# A minibinder on a GNAT family N-acetyltransferase

The binder covers a patch of a GNAT family N-acetyltransferase from Alteromonadales made of an exposed strand edge, a shallow hydrophobic surface and the helices on either side. Every structure and binding effect here comes from computer models, and none is measured.

Target sequence: MNDYLLKENILDSQAVIRLRSSVGWDSLSEPTLTKALANSIFFASIWHQGQAVAMGRIVGDGHQYFYLQDMIVDPAYQKLGLCQRITEHLVSQVKSIAEPGAFFGLMAAANVAGVYQKYGFVERPAHMPGMVMPIT

Starting binder, 85 residues: NLEGYRELEFKFEIPGADYKFLFALKQALAKLAQKEGGNVLIFVQTEREEDKIKVNIKVLAPKSMSEEQVEKLKEEINKIISEYQ

In silico complex, binder last:
Amino acid sequence: MNDYLLKENILDSQAVIRLRSSVGWDSLSEPTLTKALANSIFFASIWHQGQAVAMGRIVGDGHQYFYLQDMIVDPAYQKLGLCQRITEHLVSQVKSIAEPGAFFGLMAAANVAGVYQKYGFVERPAHMPGMVMPIT
Amino acid sequence: NLEGYRELEFKFEIPGADYKFLFALKQALAKLAQKEGGNVLIFVQTEREEDKIKVNIKVLAPKSMSEEQVEKLKEEINKIISEYQ
Repeated sequence: MNDYLLKENILDSQAVIRLRSSVGWDSLSEPTLTKALANSIFFASIWHQGQAVAMGRIVGDGHQYFYLQDMIVDPAYQKLGLCQRITEHLVSQVKSIAEPGAFFGLMAAANVAGVYQKYGFVERPAHMPGMVMPIT
Repeated sequence: NLEGYRELEFKFEIPGADYKFLFALKQALAKLAQKEGGNVLIFVQTEREEDKIKVNIKVLAPKSMSEEQVEKLKEEINKIISEYQ
């Protein structure tokens, strides 16, 4: 139990960069990420031996739209239930403040959509895709 | 440790509260941060225990803020915190 500690709204930009890099993702600058964390609705991290090894972040307006972003488990710490632990925690937080009819979304990687279905997320139909625009 | 910021902390405990109260606290503090032009960054960090919640309000205030501005900011934060006691 003390091996993996879930913390609420405790994470710094260097830890975010390390976690994103561990799964092959690019990062914005430390000042930008610090502002992003400050403007998040909730975020959670799991710490092992003084290092953040998993994270998840809720962004949105705090009323109508909520999105789970940066759901990351360091590859060295996968298969320990950390993703489920963070997801369950963040879903509970969103449900505690969201009114019925609010939107709660995420962009699942192809091989993990089933992980989120047990929390009530449903896949969009293939003909109504989610969309992304890289900002360059 | 972010460069260009002064770090302030405000710690207190509250009897068990749901996330609605903590989110309301965050919204009040976000309003204050926006009043400062969005340059002040405020985090409401929590540790939940069986019968209480330990709250740490961590504030990153730009070093460009005058000491008068920082003292006024502290007064406003303490005023908001007092609403949770």

At the start, the binder's second strand pairs with the target's backbone at Glu8 and Asn9. From that strand, Leu41 and Phe43 reach the target helix running from Glu30 to Ala38, which the binder's Leu2 also touches. The binder's first helix places Tyr19 by the target's Glu8 and His89, and Phe23 on its Ile41, Gly62 and Ile97.

Each trial mutates the best design so far, initially this one, and is compared with it. Mutations are discarded unless described as kept.

## Around the target's Thr34 and Ile41

Trial 1 changes tyrosine 5 to phenylalanine and leucine 60 to aspartate. All told, the variant is predicted to bind more weakly. The original residues only graze the target's Lys35 and Thr34, but contacts fade elsewhere, including the binder's Leu2 on the target's Glu30. A charge replacing leucine in the binder's sheet may unsettle its neighbours.

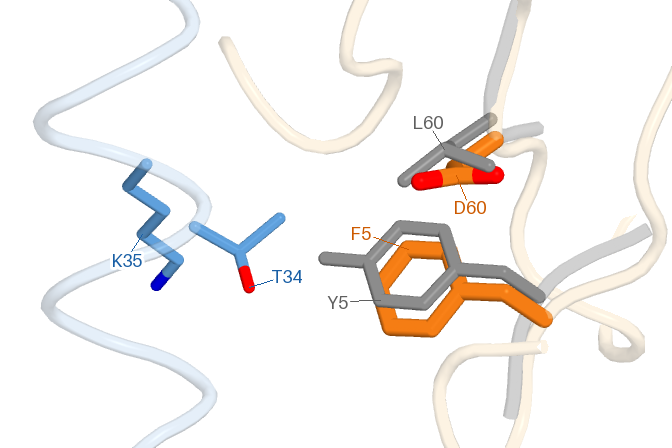
Leucine 60 to aspartate and tyrosine 5 to phenylalanine near the target's Thr34 and Lys35, with old side chains gray, new ones orange and target residues blue. Dashes in these pictures mark polar contacts in a single prediction; the text goes by what most predictions agree on, which may be fewer bonds.

Trial 2 takes leucine 2 to valine, phenylalanine 23 to histidine, glutamine 27 to asparagine and leucine 60 to methionine. Following these mutations, the modelled complex is less stable. His23 hydrogen-bonds to the backbone of the target's Gly62 but leaves its Ile41, probably a poor trade on a greasy surface. Met60 settles on the target's Thr34, while the shorter Val2 loses most of its packing and Asn27 no longer bonds to the target's His63.

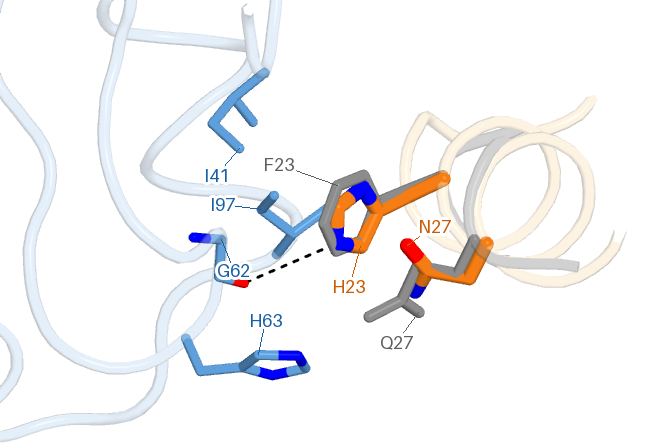
Phenylalanine 23 to histidine and glutamine 27 to asparagine, with the target's Ile41, Gly62, His63 and Ile97.

Trial 3 combines leucine 2 to alanine, glutamine 27 to leucine, leucine 41 to alanine and isoleucine 42 to leucine. Under these mutations, the interface is expected to become much weaker. Both original leucines cover the target helix around Thr34, and the alanines appear too short to replace them. Leu27 also cannot hydrogen-bond to the target's His63.

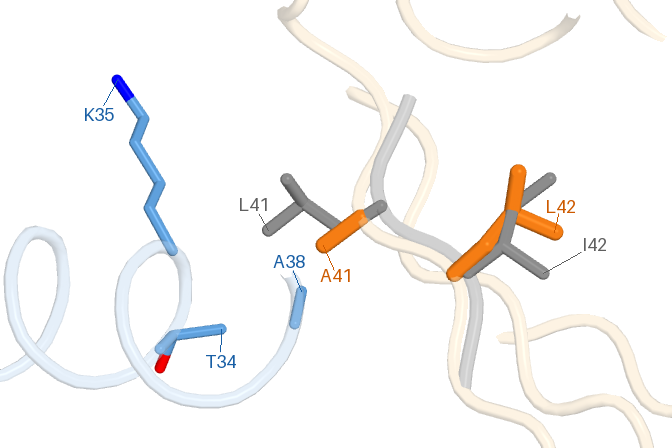
Leucine 41 to alanine and isoleucine 42 to leucine beside the target's Thr34, Lys35 and Ala38.

Trial 4 introduces lysine 26 to histidine, glutamine 27 to histidine, leucine 41 to serine and threonine 46 to tryptophan. The prediction is a binder likely looser than the best design so far. His26 preserves the hydrogen bonds to the target's backbone, but His27 drops the one to its His63, and Ser41 hardly reaches its helix. Trp46 adds packing on the target's Asn9 and Phe42 while losing the backbone pairing with its Glu8.

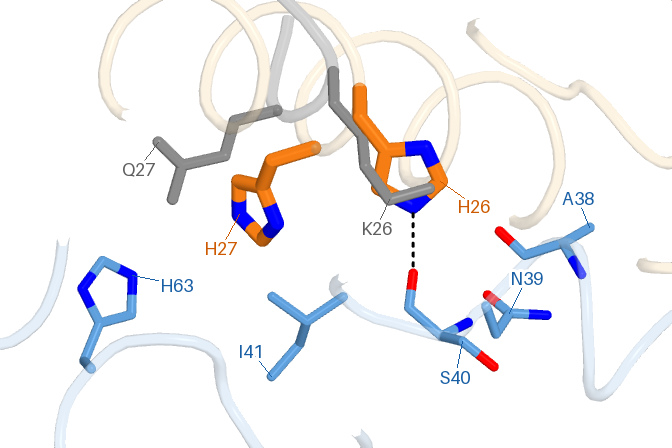
Lysine 26 to histidine and glutamine 27 to histidine, with the target's Ala38, Ser40, Ile41 and His63.

## The strand edge and the binder's first helix

Trial 5 alters the binder by leucine 2 to histidine and glutamine 45 to tryptophan. Its predicted grip is greatly loosened. The model cannot place the variant reliably, so its contacts are unknown. Gln45 originally fits against the target's Asn9 and Ile10, where tryptophan may be too bulky, but losing Leu2 could matter as much.

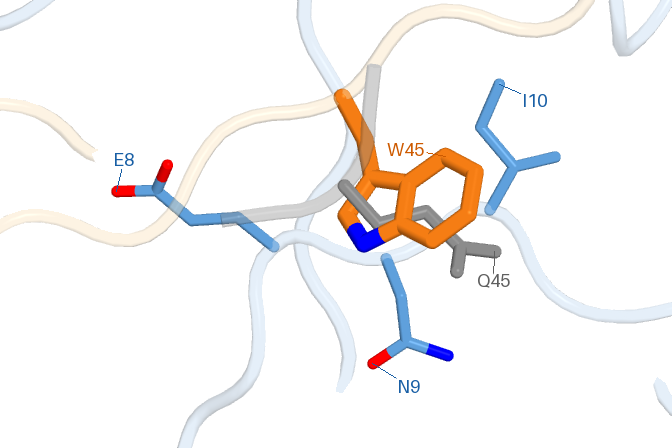
Glutamine 45 to tryptophan beside the target's Glu8, Asn9 and Ile10.

Trial 6 changes phenylalanine 23 to leucine and phenylalanine 43 to aspartate. Overall, the computed binding is far weaker. Again no trustworthy arrangement emerges. Both rings sit on hydrophobic surface, the binder's Phe43 against the target's Leu37, Ala38 and its own Phe43, where burying a carboxylate would probably be costly.

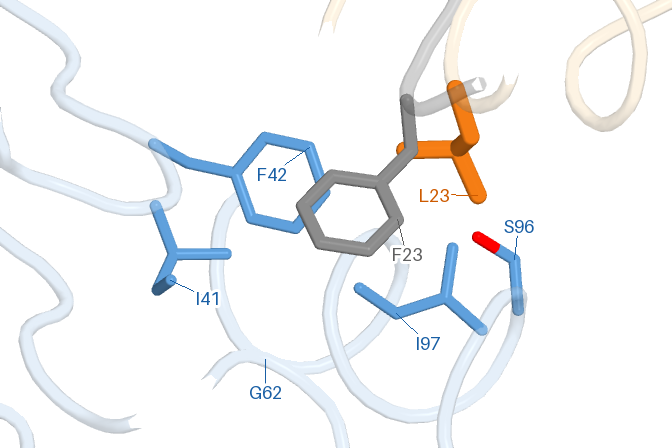
Phenylalanine 23 to leucine, laid onto the earlier design's pose, near the target's Ile41, Gly62 and Ile97.

Trial 7 takes asparagine 39 to aspartate and threonine 46 to valine. With these in place, the modelled complex is more stable. Val46 gives up threonine's extra hydrogen bond to the target's Glu8 but retains the backbone pairing and packing. Valine suits a strand, which may help, although Asp39, with no steady target contact, could also contribute. Both mutations are kept.

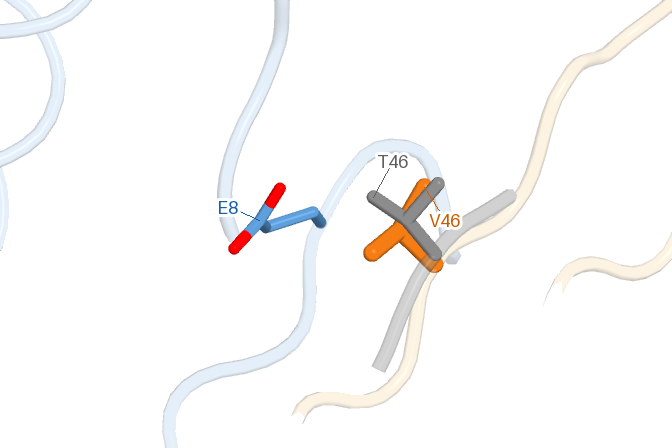
Threonine 46 to valine against the target's Glu8.

Trial 8 combines tyrosine 19 to aspartate, isoleucine 42 to valine, glutamine 45 to glutamate and isoleucine 77 to threonine. The interface is expected to become stronger. Asp19 exchanges tyrosine's broad packing for a hydrogen bond and contact with the target's Gln93, despite sitting near the like charge of its Glu8. Glu45 stays on the target's Ile10 but loses the bond to its Asn9, and the binder's Phe43 now reaches the target's Thr34. These mixed changes do not clearly explain the gain. All four mutations are kept.

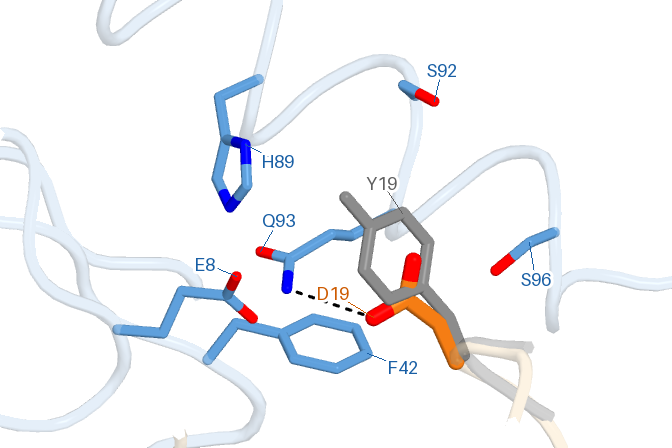
Tyrosine 19 to aspartate among the target's Glu8, His89, Ser92, Gln93 and Ser96.

## Behind the contact face

Trial 9 introduces isoleucine 53 to valine and valine 59 to isoleucine. The predicted binding is likely on par with the best design so far. Both are conservative swaps in the binder's third strand, without steady target contact before or after, and neither is kept.

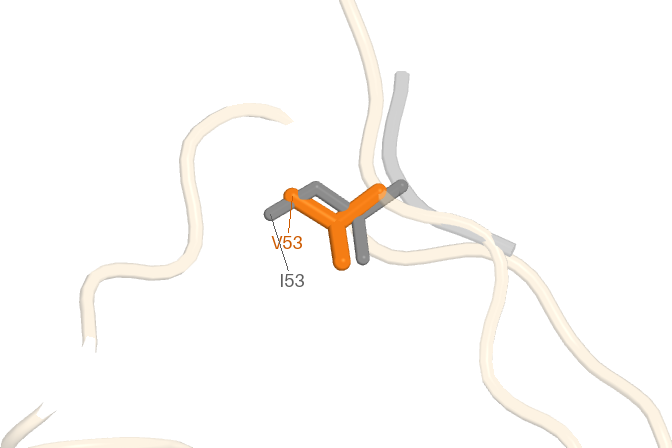
Isoleucine 53 to valine, with no target residue close enough to draw.

Trial 10 alters the binder by glutamate 36 to phenylalanine, glutamate 50 to proline, isoleucine 53 to valine and valine 55 to isoleucine. Its modelled grip tightens. None of these residues steadily touches the target, yet the binder's second strand gains contacts: Phe43 meets the target's Leu11, Glu45 hydrogen-bonds to that leucine's backbone, and Glu47 lies against the target's Lys7. I suspect the strand is seated slightly differently, though no single mutation can be credited. All four are kept.

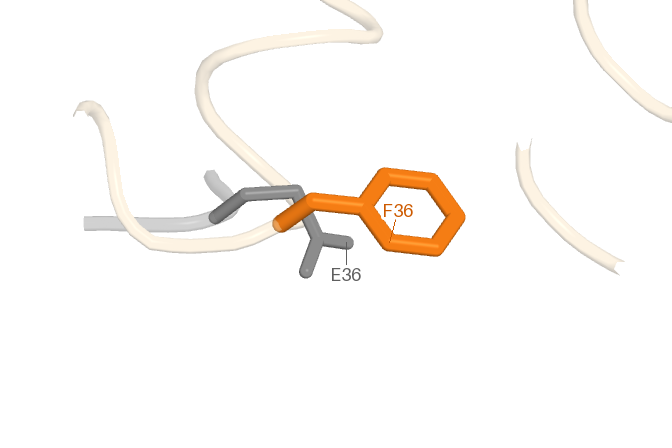
Glutamate 36 to phenylalanine, with no target residue within drawing range.

## From the target's Lys7 to its helices

Trial 11 changes aspartate 19 to tyrosine, leucine 41 to tyrosine, glutamate 45 to lysine and alanine 61 to valine. On balance, the variant is predicted to bind more weakly. Tyr19 recovers broad packing and a hydrogen bond to the target's His89. However, Tyr41 leaves the target's Thr34 and Lys45 loses the bond to its Leu11 backbone, so position 19 cannot be judged separately.

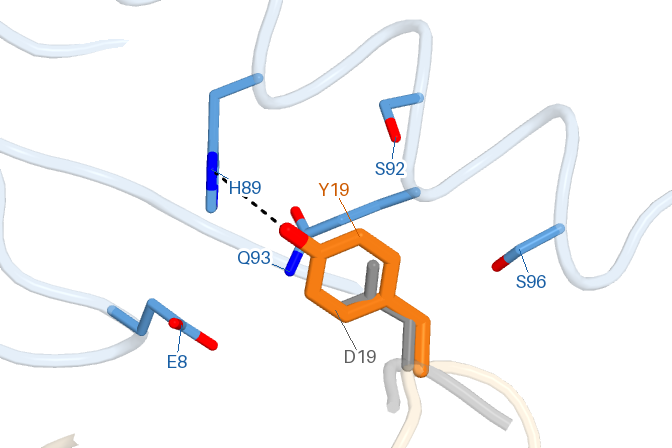
Aspartate 19 to tyrosine, with the target's Glu8, His89, Ser92, Gln93 and Ser96.

Trial 12 takes leucine 2 to valine, valine 44 to isoleucine, glutamate 47 to arginine and arginine 48 to glutamine. Afterwards, the computed complex is much less stable. Glu47 and Arg48 form salt bridges with the target's Lys7 and Glu8 respectively, and both disappear, suggesting that the charge pattern matters. Ile44 retains its backbone bond, but Val2 falls short of the target's Glu30 and Pro31.

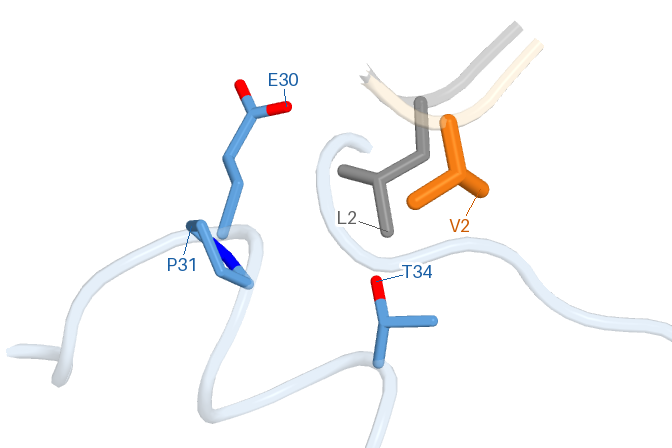
Leucine 2 to valine near the target's Glu30, Pro31 and Thr34.

Trial 13 combines leucine 41 to phenylalanine, phenylalanine 43 to leucine, valine 46 to lysine and leucine 60 to phenylalanine. The interface is expected to become far weaker. Leu43 holds the target's Leu37 and Ala38 but no longer spans to its Leu11, Thr34 or Phe43. Phe41 leaves the target's Ala38, and Phe60 its Leu11. Lys46 gains a salt bridge to the target's Glu8 while losing the backbone pairing.

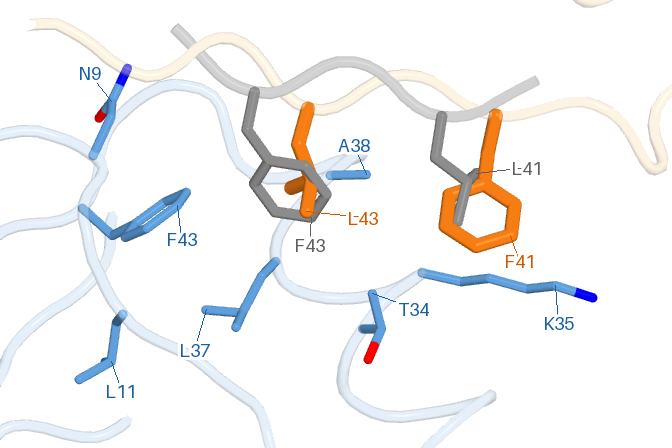
Phenylalanine 43 to leucine and leucine 41 to phenylalanine, with the target's Leu11, Thr34, Leu37, Ala38 and Phe43.

Trial 14 introduces tyrosine 5 to arginine, phenylalanine 23 to tyrosine, leucine 41 to valine and glutamate 45 to leucine. This binder is predicted to be much looser than the best design so far. Tyr23 preserves the ring's contacts, so the trouble may lie elsewhere. Val41 misses the target's Thr34, Leu45 drops the bond to its Leu11 backbone, and the binder's Leu2 comes away from the target helix.

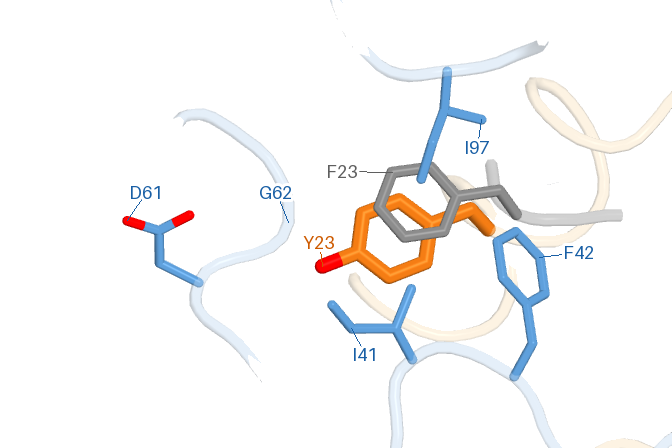
Phenylalanine 23 to tyrosine over the target's Ile41, Gly62 and Ile97.

Trial 15 alters the binder by leucine 2 to isoleucine, aspartate 19 to threonine, leucine 41 to alanine and glutamate 45 to aspartate. Its computed grip loosens greatly. Thr19 removes the charge near the target's Glu8, and Asp45 retains the bond to its Leu11. But Ile2 and Ala41 uncover much of the target helix, and the salt bridge to its Lys7 goes, which together probably outweigh any benefit.

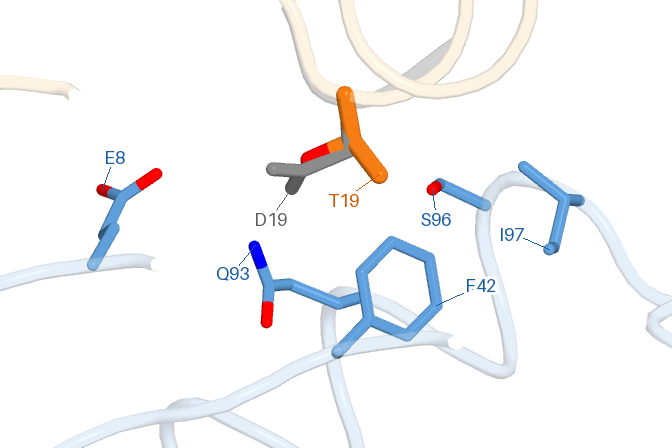
Aspartate 19 to threonine near the target's Glu8, Phe42, Gln93 and Ser96.

## The surfaces at the target's Ile97 and Leu11

Trial 16 changes phenylalanine 23 to methionine and glutamate 45 to alanine. All told, the predicted binding is weaker. Met23 stays on the target's Ile41 but misses its Gly62 and Ile97, suggesting that a flat ring covers this surface better. Ala45 still touches the target's Ile10 but loses the bond to its Leu11.

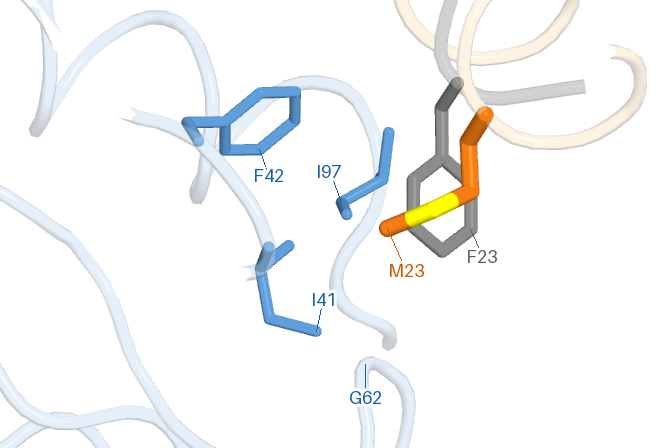
Phenylalanine 23 to methionine, with the target's Ile41, Phe42, Gly62 and Ile97.

Trial 17 takes valine 44 to isoleucine, glutamate 45 to proline, arginine 48 to histidine and lysine 58 to arginine. Following these mutations, the modelled complex is far less stable. Pro45 loses the bond to the target's Leu11 and may distort the strand, although Ile44 still pairs with the target's Asn9. Arg58 leaves the target's Leu11, His48 offers its Glu8 a hydrogen bond instead of a salt bridge, and the bridge to its Lys7 disappears.

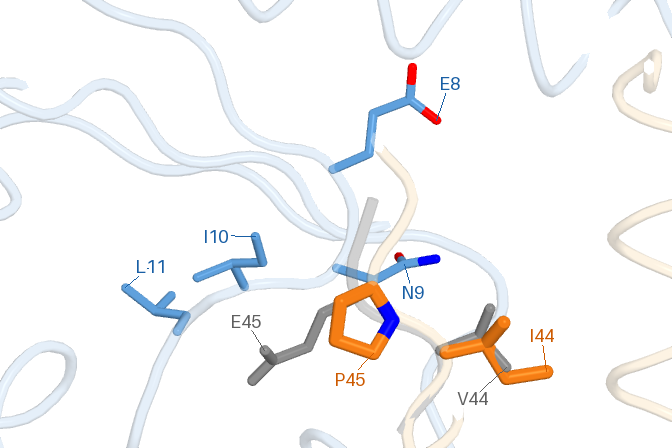
Glutamate 45 to proline and valine 44 to isoleucine along the target's Glu8, Asn9, Ile10 and Leu11.

Trial 18 combines glutamate 7 to arginine, phenylalanine 23 to leucine, phenylalanine 43 to leucine and leucine 60 to isoleucine. The interface is expected to become much weaker. On the target, Leu23 touches only Ile41, Leu43 only Leu11 and Ala38, and Ile60 merely brushes Leu11. Hydrophobicity alone seems insufficient without the reach of the rings.

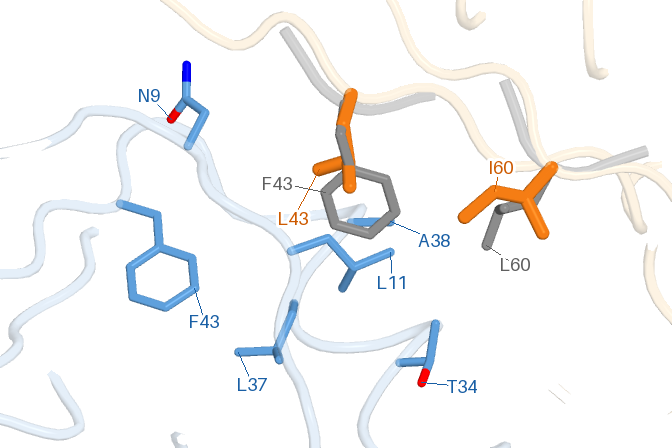
Phenylalanine 43 to leucine and leucine 60 to isoleucine, with the target's Leu11, Thr34, Leu37, Ala38 and Phe43.

## What this target wants

The best design overall comes from trial 10 and carries the mutations of trials 7, 8 and 10. Its interface is confidently modelled, and its predicted binding is far stronger than the starting design's.

Final binder: NLEGYRELEFKFEIPGADDKFLFALKQALAKLAQKFGGDVLVFVEVEREPDKVKINIKVLAPKSMSEEQVEKLKEETNKIISEYQ

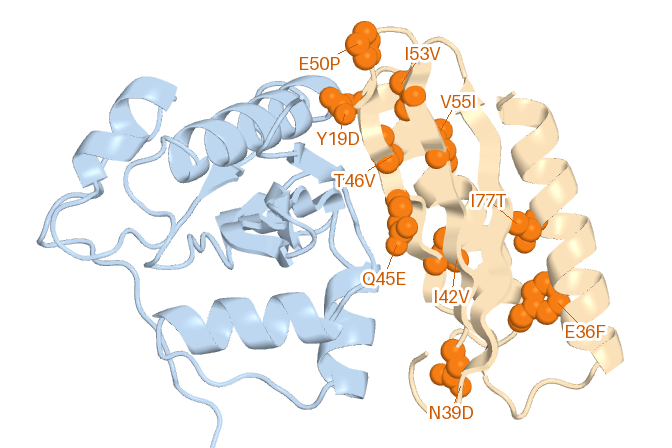
The final complex, with the target pale blue, the binder pale orange and side chains that differ from the start as orange spheres.

Because mutations always come in groups, individual preferences remain inferences. The predictions favor phenylalanine at binder position 23, over the target's Ile41, Gly62 and Ile97, and at 43, spanning its Leu11, Thr34, Leu37, Ala38 and Phe43. They favor leucines at binder positions 2 and 41 to cover the helix around the target's Thr34, and Lys58 and Leu60 against its Leu11.

Along the strand edge, they favor valines at binder positions 44 and 46 with backbone pairing intact, Glu45 bonding to the target's Leu11 backbone, and Glu47 and Arg48 facing its Lys7 and Glu8. Binder position 19 accommodates aspartate, and residues behind the contact face are worth varying.

The predictions argue against shrinking the rings, replacing the leucines, putting charge into the hydrophobic patch, breaking the salt bridges, or placing proline or tryptophan in the paired strand.